The binder covered a surface of the Allokutzneria lipoprotein CseA made of several strands and the loops around them, with nonpolar and aromatic side chains lying among charged ones. Structures and binding effects here were all computed, not observed.

Target sequence: MLVAVPVLLAGCAAPSGVRVEGKAAEVERPLPTTVAGQPVTVDVVALLRGDPKVNEKIKYMLSPCESGRYPVDSRYVDVTGDGISEVVLNVQECRLTAYTGYGYNRSGYVYALPPGQPPVQLFATEESGVVVQPDPGSGLVLVRGRYRAGDRSCCPSGEETTVYSWTGTSFVKAGR

The starting design, a 63-residue minibinder and the first running best: RPRYIVRVRARDLDDGESYYINVTIDDDDDDDDEVVRAILRELYLRYGLPADNIFLRITRVRQ

Here is the predicted structure of the unmutated complex.
Amino acid sequence: MLVAVPVLLAGCAAPSGVRVEGKAAEVERPLPTTVAGQPVTVDVVALLRGDPKVNEKIKYMLSPCESGRYPVDSRYVDVTGDGISEVVLNVQECRLTAYTGYGYNRSGYVYALPPGQPPVQLFATEESGVVVQPDPGSGLVLVRGRYRAGDRSCCPSGEETTVYSWTGTSFVKAGR
Amino acid sequence: RPRYIVRVRARDLDDGESYYINVTIDDDDDDDDEVVRAILRELYLRYGLPADNIFLRITRVRQ
Repeated sequence: MLVAVPVLLAGCAAPSGVRVEGKAAEVERPLPTTVAGQPVTVDVVALLRGDPKVNEKIKYMLSPCESGRYPVDSRYVDVTGDGISEVVLNVQECRLTAYTGYGYNRSGYVYALPPGQPPVQLFATEESGVVVQPDPGSGLVLVRGRYRAGDRSCCPSGEETTVYSWTGTSFVKAGR
Repeated sequence: RPRYIVRVRARDLDDGESYYINVTIDDDDDDDDEVVRAILRELYLRYGLPADNIFLRITRVRQ
């Protein structure tokens, strides 16, 4: 792991508050299909608005951002290991015209999408600053920013990861 | 204020592609919006990512 490579552009560019150091193009493509090549999608905004288990303060955030998009990130991934995709949702504050994780993430959810039936909530966290990520096949990873003195809300200096595993009926914290 | 480096993972919400960059922040600006705006501008200039469709994970790298 090369960590100490100094900012090659730091001395070459006029100070503008932002300089790009090195480039790491990482392509981690989500797979939108996990069931026989036919993705199942739902209106995630309507789903959250209609679920009495979703806190009203979250429902009030479900207005389009300035960009016109809703502040809900959705990823369709099989996280229970049963061959049928769930939908993993993160609700965020609208900052500027972009979505930012950690300090601006407000809640996360996982819904089962059983064929021909209403979606079923399998997991919820309404703790601010926690991002719910799928762990393909059988789990979830919750990522929380770890803040130290002087850190901005956008930009914690560390991360804390909690792994959850599907038991067949619920997600539970797993060992590493 | 001394400059610092943030590590940015950006995900394009349309196609799900992820981008990783390190960005040096020179400005002692206390406004998170200015930091985020600077990052979004760099992502647009370097990768053409529209500012309205990006999910960011930003962490500060010590020293």

## Design 1

R11M/D32T replaced binder Arg11, which formed a salt bridge with target Asp73, and Asp32, which hydrogen-bonded to target Tyr104 and the Ser153 and Cys154 backbone. The variant was predicted to reduce affinity. No reliable pose emerged, perhaps because these polar anchors were needed.

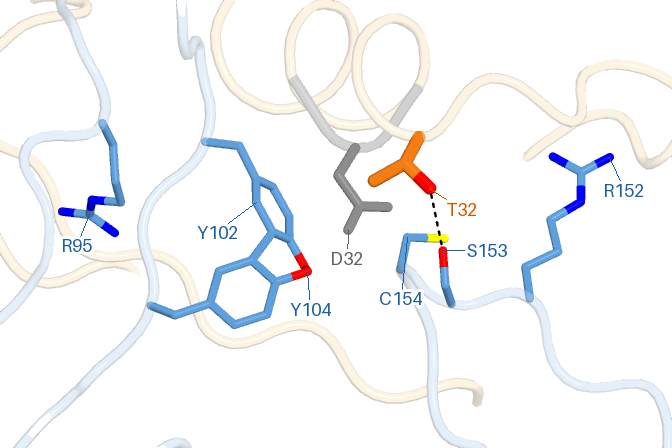
D32T near target Tyr104, Ser153 and Cys154, with the old side chain gray, the new one orange and target residues blue. Each close-up shows one of several predicted models, with close polar atoms joined by dashes; the text follows the consensus of the predictions, so the two can differ.

## Design 2

Y4Q/D27H/E42W changed binder Tyr4, hydrogen-bonded to target Arg152; Asp27, which grazed that arginine; and Glu42, which rested on target Val18. It was likely a wash for predicted binding. In a shifted pose, Gln4 only brushed Arg152, His27 had no lasting partner and Trp42 lay against target Val20. Gains and losses may have cancelled.

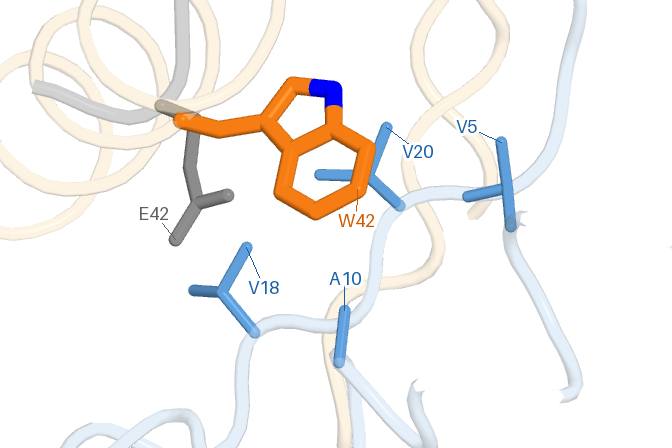
E42W beside target Val18 and Val20.

## Design 3

R1H/R46E altered two binder arginines with no consistent target contact. It was predicted to leave complex formation about the same. His1 stayed free, while Glu46 paired with target Lys23. The binder moved and its Asp33 lost a salt bridge to target Arg95, possibly offsetting the new pair.

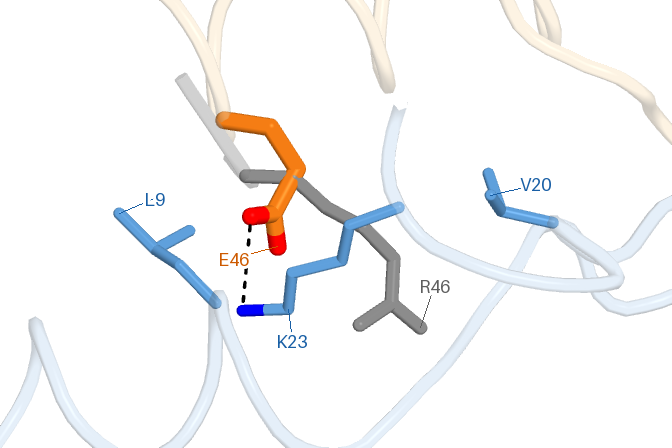
R46E beside target Val20 and Lys23.

## Design 4

Y4K/L56Y replaced binder Tyr4, the partner of target Arg152, and Leu56, which lay on target Thr100 and made backbone hydrogen bonds with Tyr99 and Gly101. The predicted binding outlook was negative. The complex could not be modelled with confidence. Lysine may have repelled Arg152, or tyrosine crowded the strand pairing.

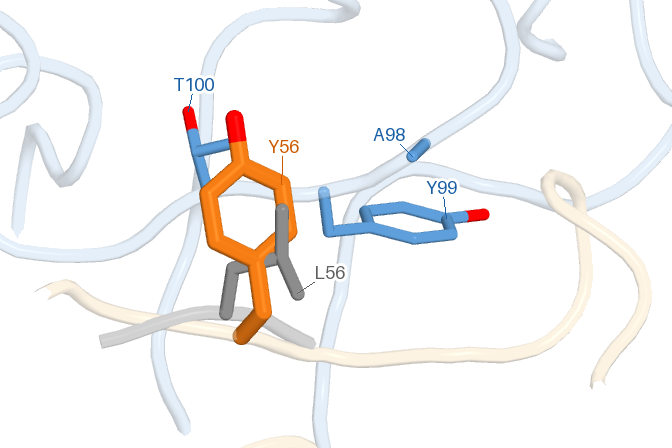
L56Y laid onto the earlier design's pose, near target Tyr99 and Thr100.

## Design 5

F55I/R60L changed binder Phe55, packed against target Gln92 and Val131, and Arg60, which touched target Ser157 and paired with the Pro156 backbone. We expected weaker binding than the running best's. The pose was uncertain; isoleucine may have covered less surface than the ring, though Leu60 could also have contributed.

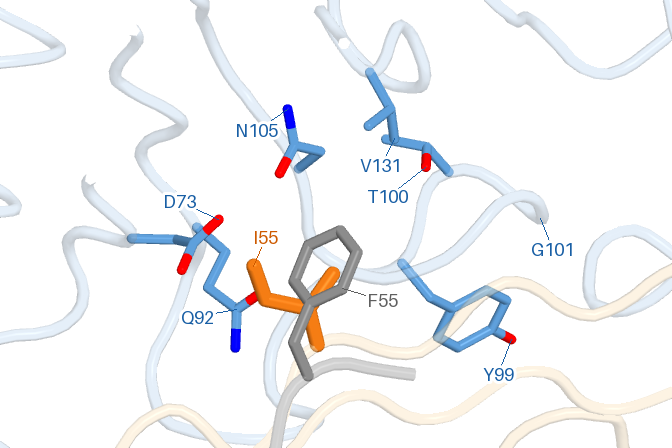
F55I among target Gln92, Tyr99 and Val131.

## Design 6

D33S/F55V replaced binder Asp33, which bridged to target Arg95 and touched Leu96, and Phe55, the contact for target Gln92 and Val131. The modelled effect was lower affinity, with no dependable pose. A second setback with a smaller residue at 55 suggested that the ring mattered, although neither substitution was tested alone.

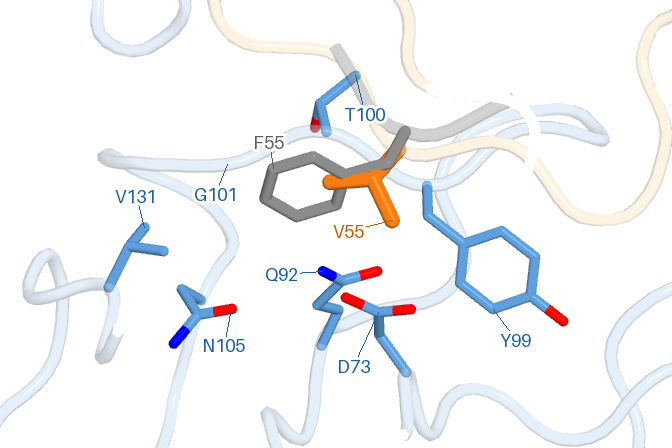
F55V laid onto the earlier design's pose, near target Gln92 and Val131.

## Design 7

V6Y/D31T changed binder Val6, resting on target Cys155, and Asp31, which skimmed target Arg152. It was predicted to be a large improvement and became the running best. Tyr6 kept the cysteine contact and added a hydrogen bond to Arg152, while Thr31 stayed peripheral. Tyrosine's reach plausibly helped, but the pose also shifted, bringing binder Asp27 into a salt bridge with Arg152.

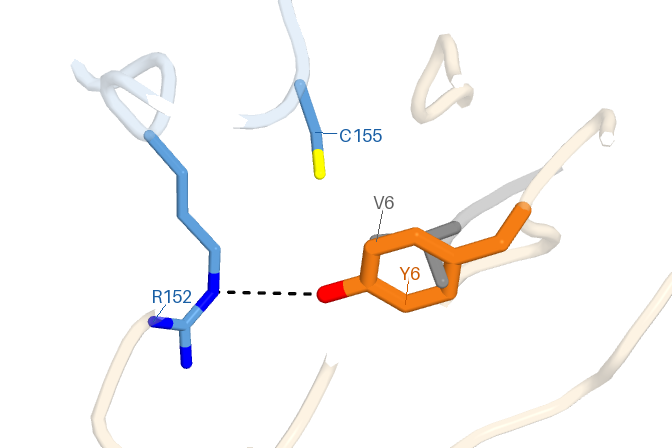
V6Y beside target Arg152 and Cys155.

## Design 8

D14E/E42D lengthened binder Asp14, salt-bridged to target Arg69, and shortened Glu42, now against target Val20. The pair was predicted to disfavor complex formation. Glu14 kept its bridge, but Asp42 lost steady contact as the pose shifted. Position 42 may have needed the length that glutamate and tryptophan offered.

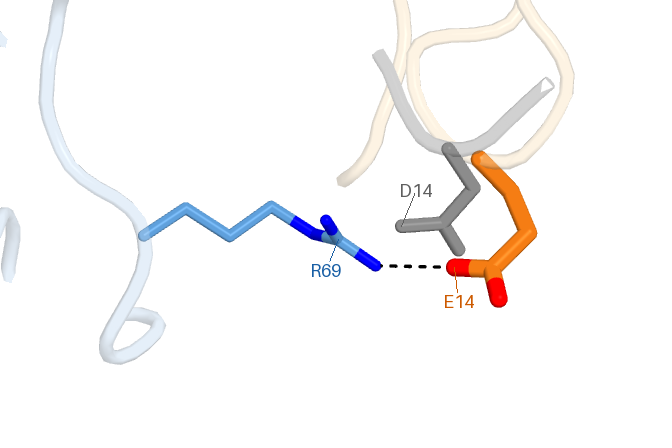
D14E beside target Arg69.

## Design 9

A51Q/T59A replaced binder Ala51, whose backbone hydrogen-bonded to target Arg95, and Thr59, which leaned on target Glu159. The computed binding outlook was strongly negative. Both new residues made only glancing contact, and the binder moved, breaking hydrogen bonds from its Asp52 to target Ser67. Loosening both ends of this strand may have been costly.

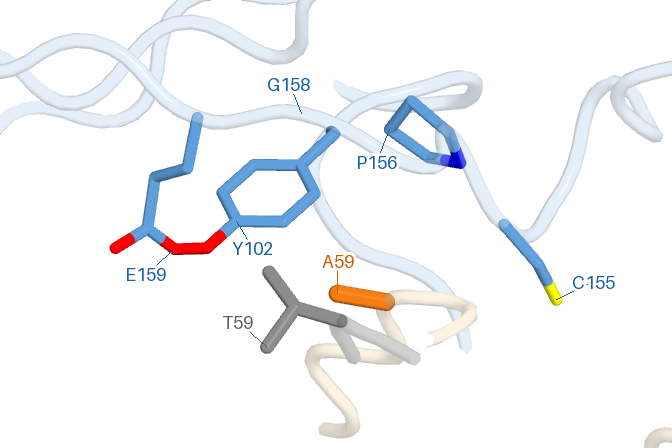
T59A near target Tyr102, Pro156 and Glu159.

## Design 10

D30L/R60Q changed binder Asp30, whose backbone bonded to target Arg152, and Arg60, which bonded to the target Gly150 and Pro156 backbone but sat near Arg152's like charge. We expected stronger binding, and this became the running best. Leu30 kept its backbone bond; Gln60 kept the Pro156 pairing and packed against target Cys155. Relieving repulsion may have helped, though uncharged Leu60 had fared worse in design 5, with a different companion substitution.

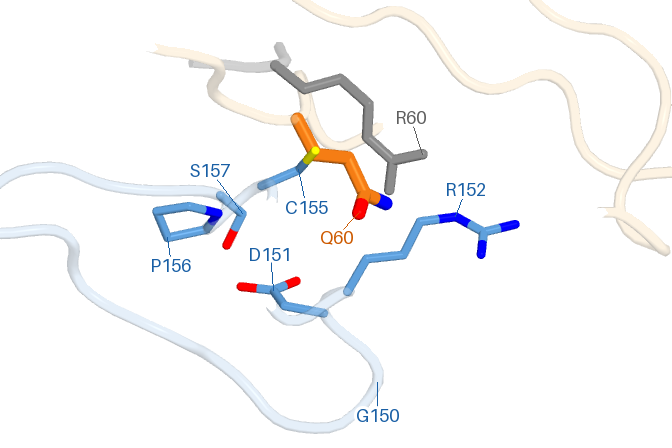
R60Q near target Arg152, Cys155 and Pro156.

## Design 11

S18I/I54V/R57M replaced binder Ser18, backbone-paired with target Glu26; Ile54, which touched target Gln92 and Leu96; and Arg57, which lay on target Tyr102 and Val131 and hydrogen-bonded to Gln133. The trio was predicted to enhance affinity and became the running best. In the shifted pose, Ile18 paired with target Glu28 and Val54 with target Tyr99, both through backbone. Met57 packed against Tyr102, Val131 and Val143, a largely nonpolar patch that probably suited it, though its share of the gain was not isolated.

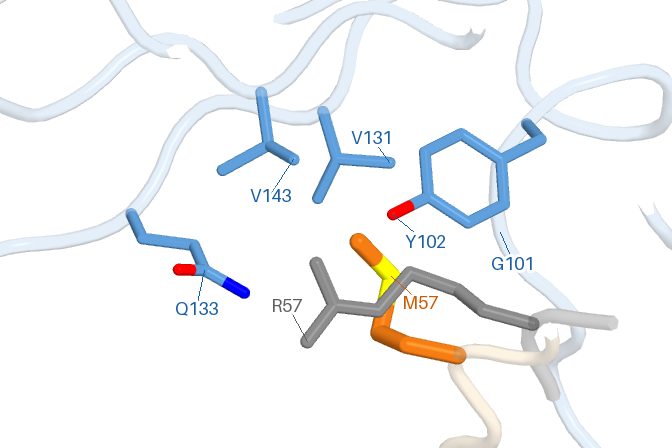
R57M among target Tyr102, Val131 and Val143.

## Design 12

D32E/E42D/I58E changed binder Asp32, now bonded to target Arg152 and Ser153; Glu42, on target Val20; and Ile58, on target Cys155. It was predicted to be a major setback. No trustworthy pose was found. Burying a charge against the cysteine was one plausible cause, alongside the altered reach of both acids.

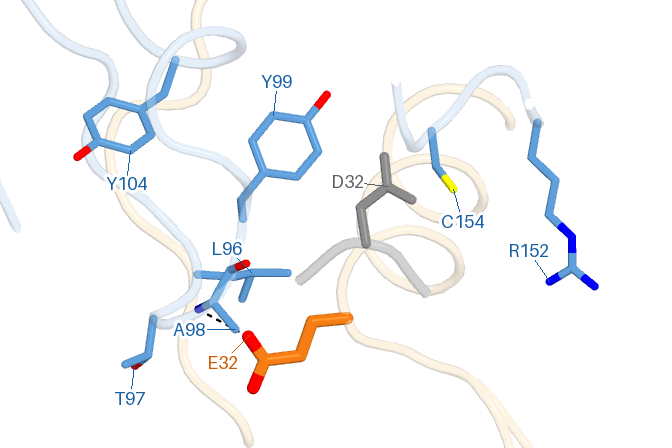
D32E near target Tyr104, Arg152 and Cys154.

## Design 13

L13R/I18Q replaced binder Leu13, against target Tyr99, and Ile18, backbone-paired with target Glu28. In the model, complex formation was essentially unaffected. Arg13 gained a salt bridge to target Asp73 and hydrogen bonds to Val72 and Tyr99, but approached positive Arg69, while Gln18 lost its pairing. These effects may have balanced.

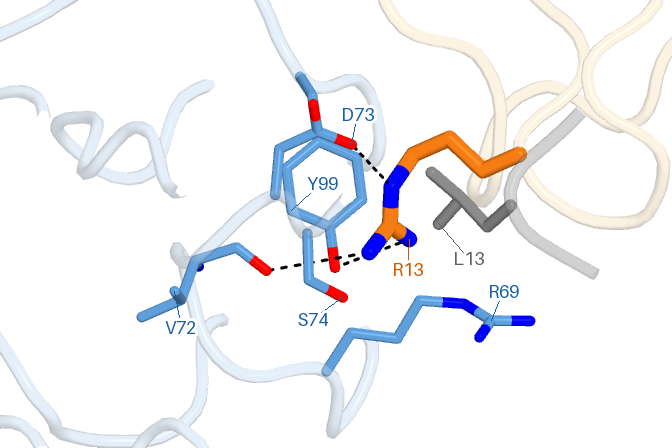
L13R among target Arg69, Asp73 and Tyr99.

## Design 14

D33V/A51F changed binder Asp33, touching target Leu96, and Ala51, now backbone-paired with target Ala98. The predicted binding outlook was neutral. Val33 kept the Leu96 contact, suggesting that charge was dispensable there. Phe51 lost the pairing and merely grazed target Thr97 and Ala98, at no evident net cost.

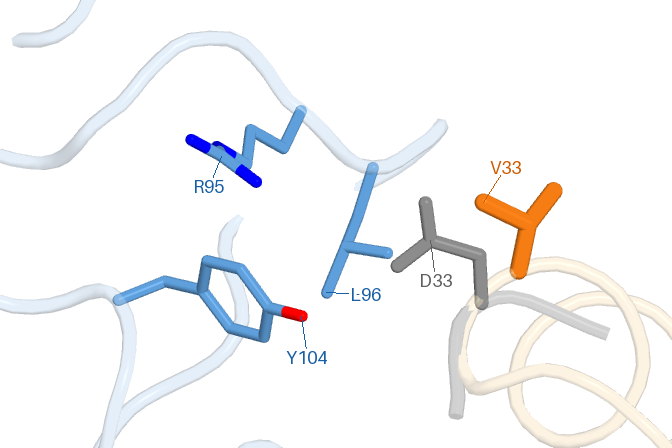
D33V near target Arg95 and Leu96.

## Design 15

L30Q/D32K replaced binder Leu30, backbone-bonded to target Arg152, and Asp32, salt-bridged to the same arginine. Binding was expected to be weaker than the running best's. Gln30 kept its bond. Lys32 touched target Tyr104, Ser153 and Cys154, but lost the bridge and neared target Arg95, so charge reversal was the likelier cause.

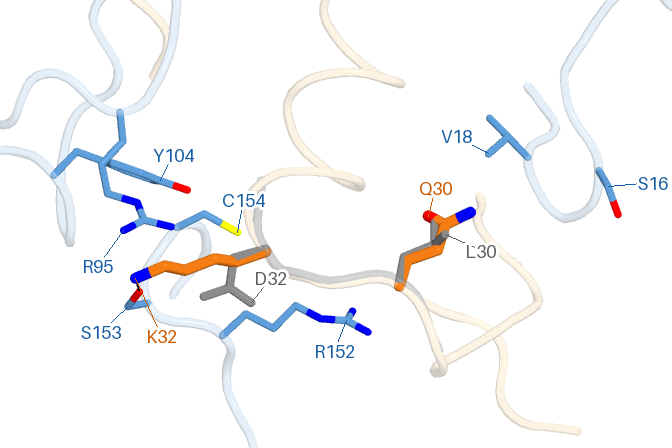
D32K and L30Q near target Arg95, Tyr104 and Arg152.

## Design 16

T31D/F55K changed binder Thr31, on the fringe of target Arg152, and Phe55, now nestled among target Asp73, Tyr99, Gly101 and Val131. Predicted affinity fell. Asp31 remained marginal. Lys55 hydrogen-bonded to target Gln92 and Asn105 but kept only Tyr99 of the ring's partners; polar bonds apparently could not replace broad packing.

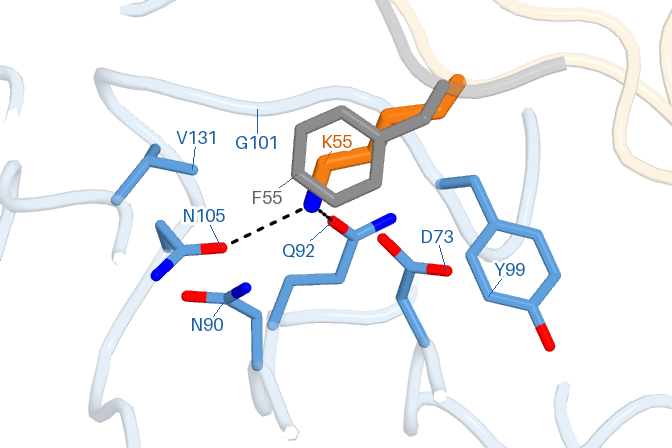
F55K among target Gln92, Tyr99, Asn105 and Val131.

## Design 17

G16F/A51V/I58L replaced binder Gly16, just touching target Pro30; Ala51, paired with target Ala98; and Ile58, on target Cys155. This was likely a severe setback for modelled binding. Phe16 packed against Pro30, Leu58 kept Cys155 and Val51 lost its pairing, as Phe51 had without apparent harm. Binder Phe55 also left target Gly101, but the contacts did not explain so large a drop.

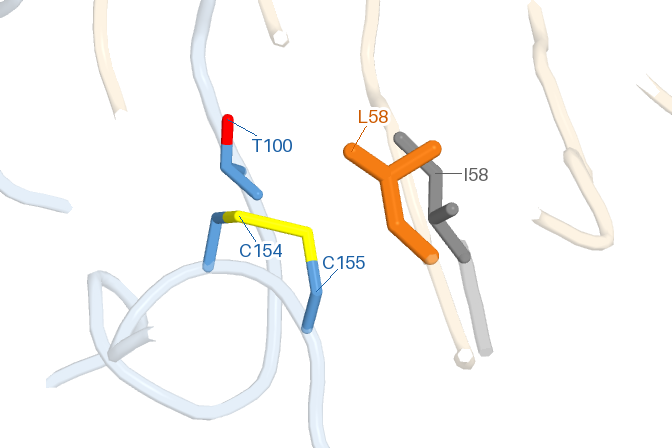
I58L near target Thr100, Cys154 and Cys155.

## The overall best

Design 11, carrying V6Y/S18I/D30L/D31T/I54V/R57M/R60Q, was the overall best, with a confidently modelled interface and far better predicted binding than the start.

Final sequence: RPRYIYRVRARDLDDGEIYYINVTIDDDDLTDDEVVRAILRELYLRYGLPADNVFLMITQVRQ

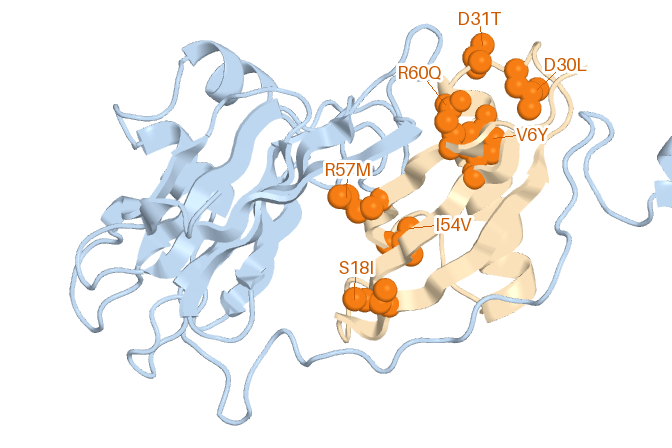
The whole final complex, with the target pale blue, the binder pale orange and side chains that differ from the start as orange spheres.

The predictions favored a binder strand, positions 54 to 60, whose backbone paired with target Tyr99, Gly101 and Pro156. Its preferred side chains were phenylalanine at 55 against Tyr99 and Val131, leucine at 56 on Thr100, methionine at 57 on the Tyr102 patch, isoleucine at 58 on Cys155, threonine at 59 and neutral, polar glutamine at 60. Around target Arg152, they favored tyrosine at binder position 6 and aspartate at 32. Binder Arg11 paired with target Asp73, and position 42 seemed to need enough length to reach target Val20.

Since substitutions always came in groups, these preferences remained inferences. The predictions argued against losing the ring at binder position 55, shrinking 42 or 59, replacing Asp32 or Ile58 even conservatively, and placing positive charge near the target's Arg95 and Arg152.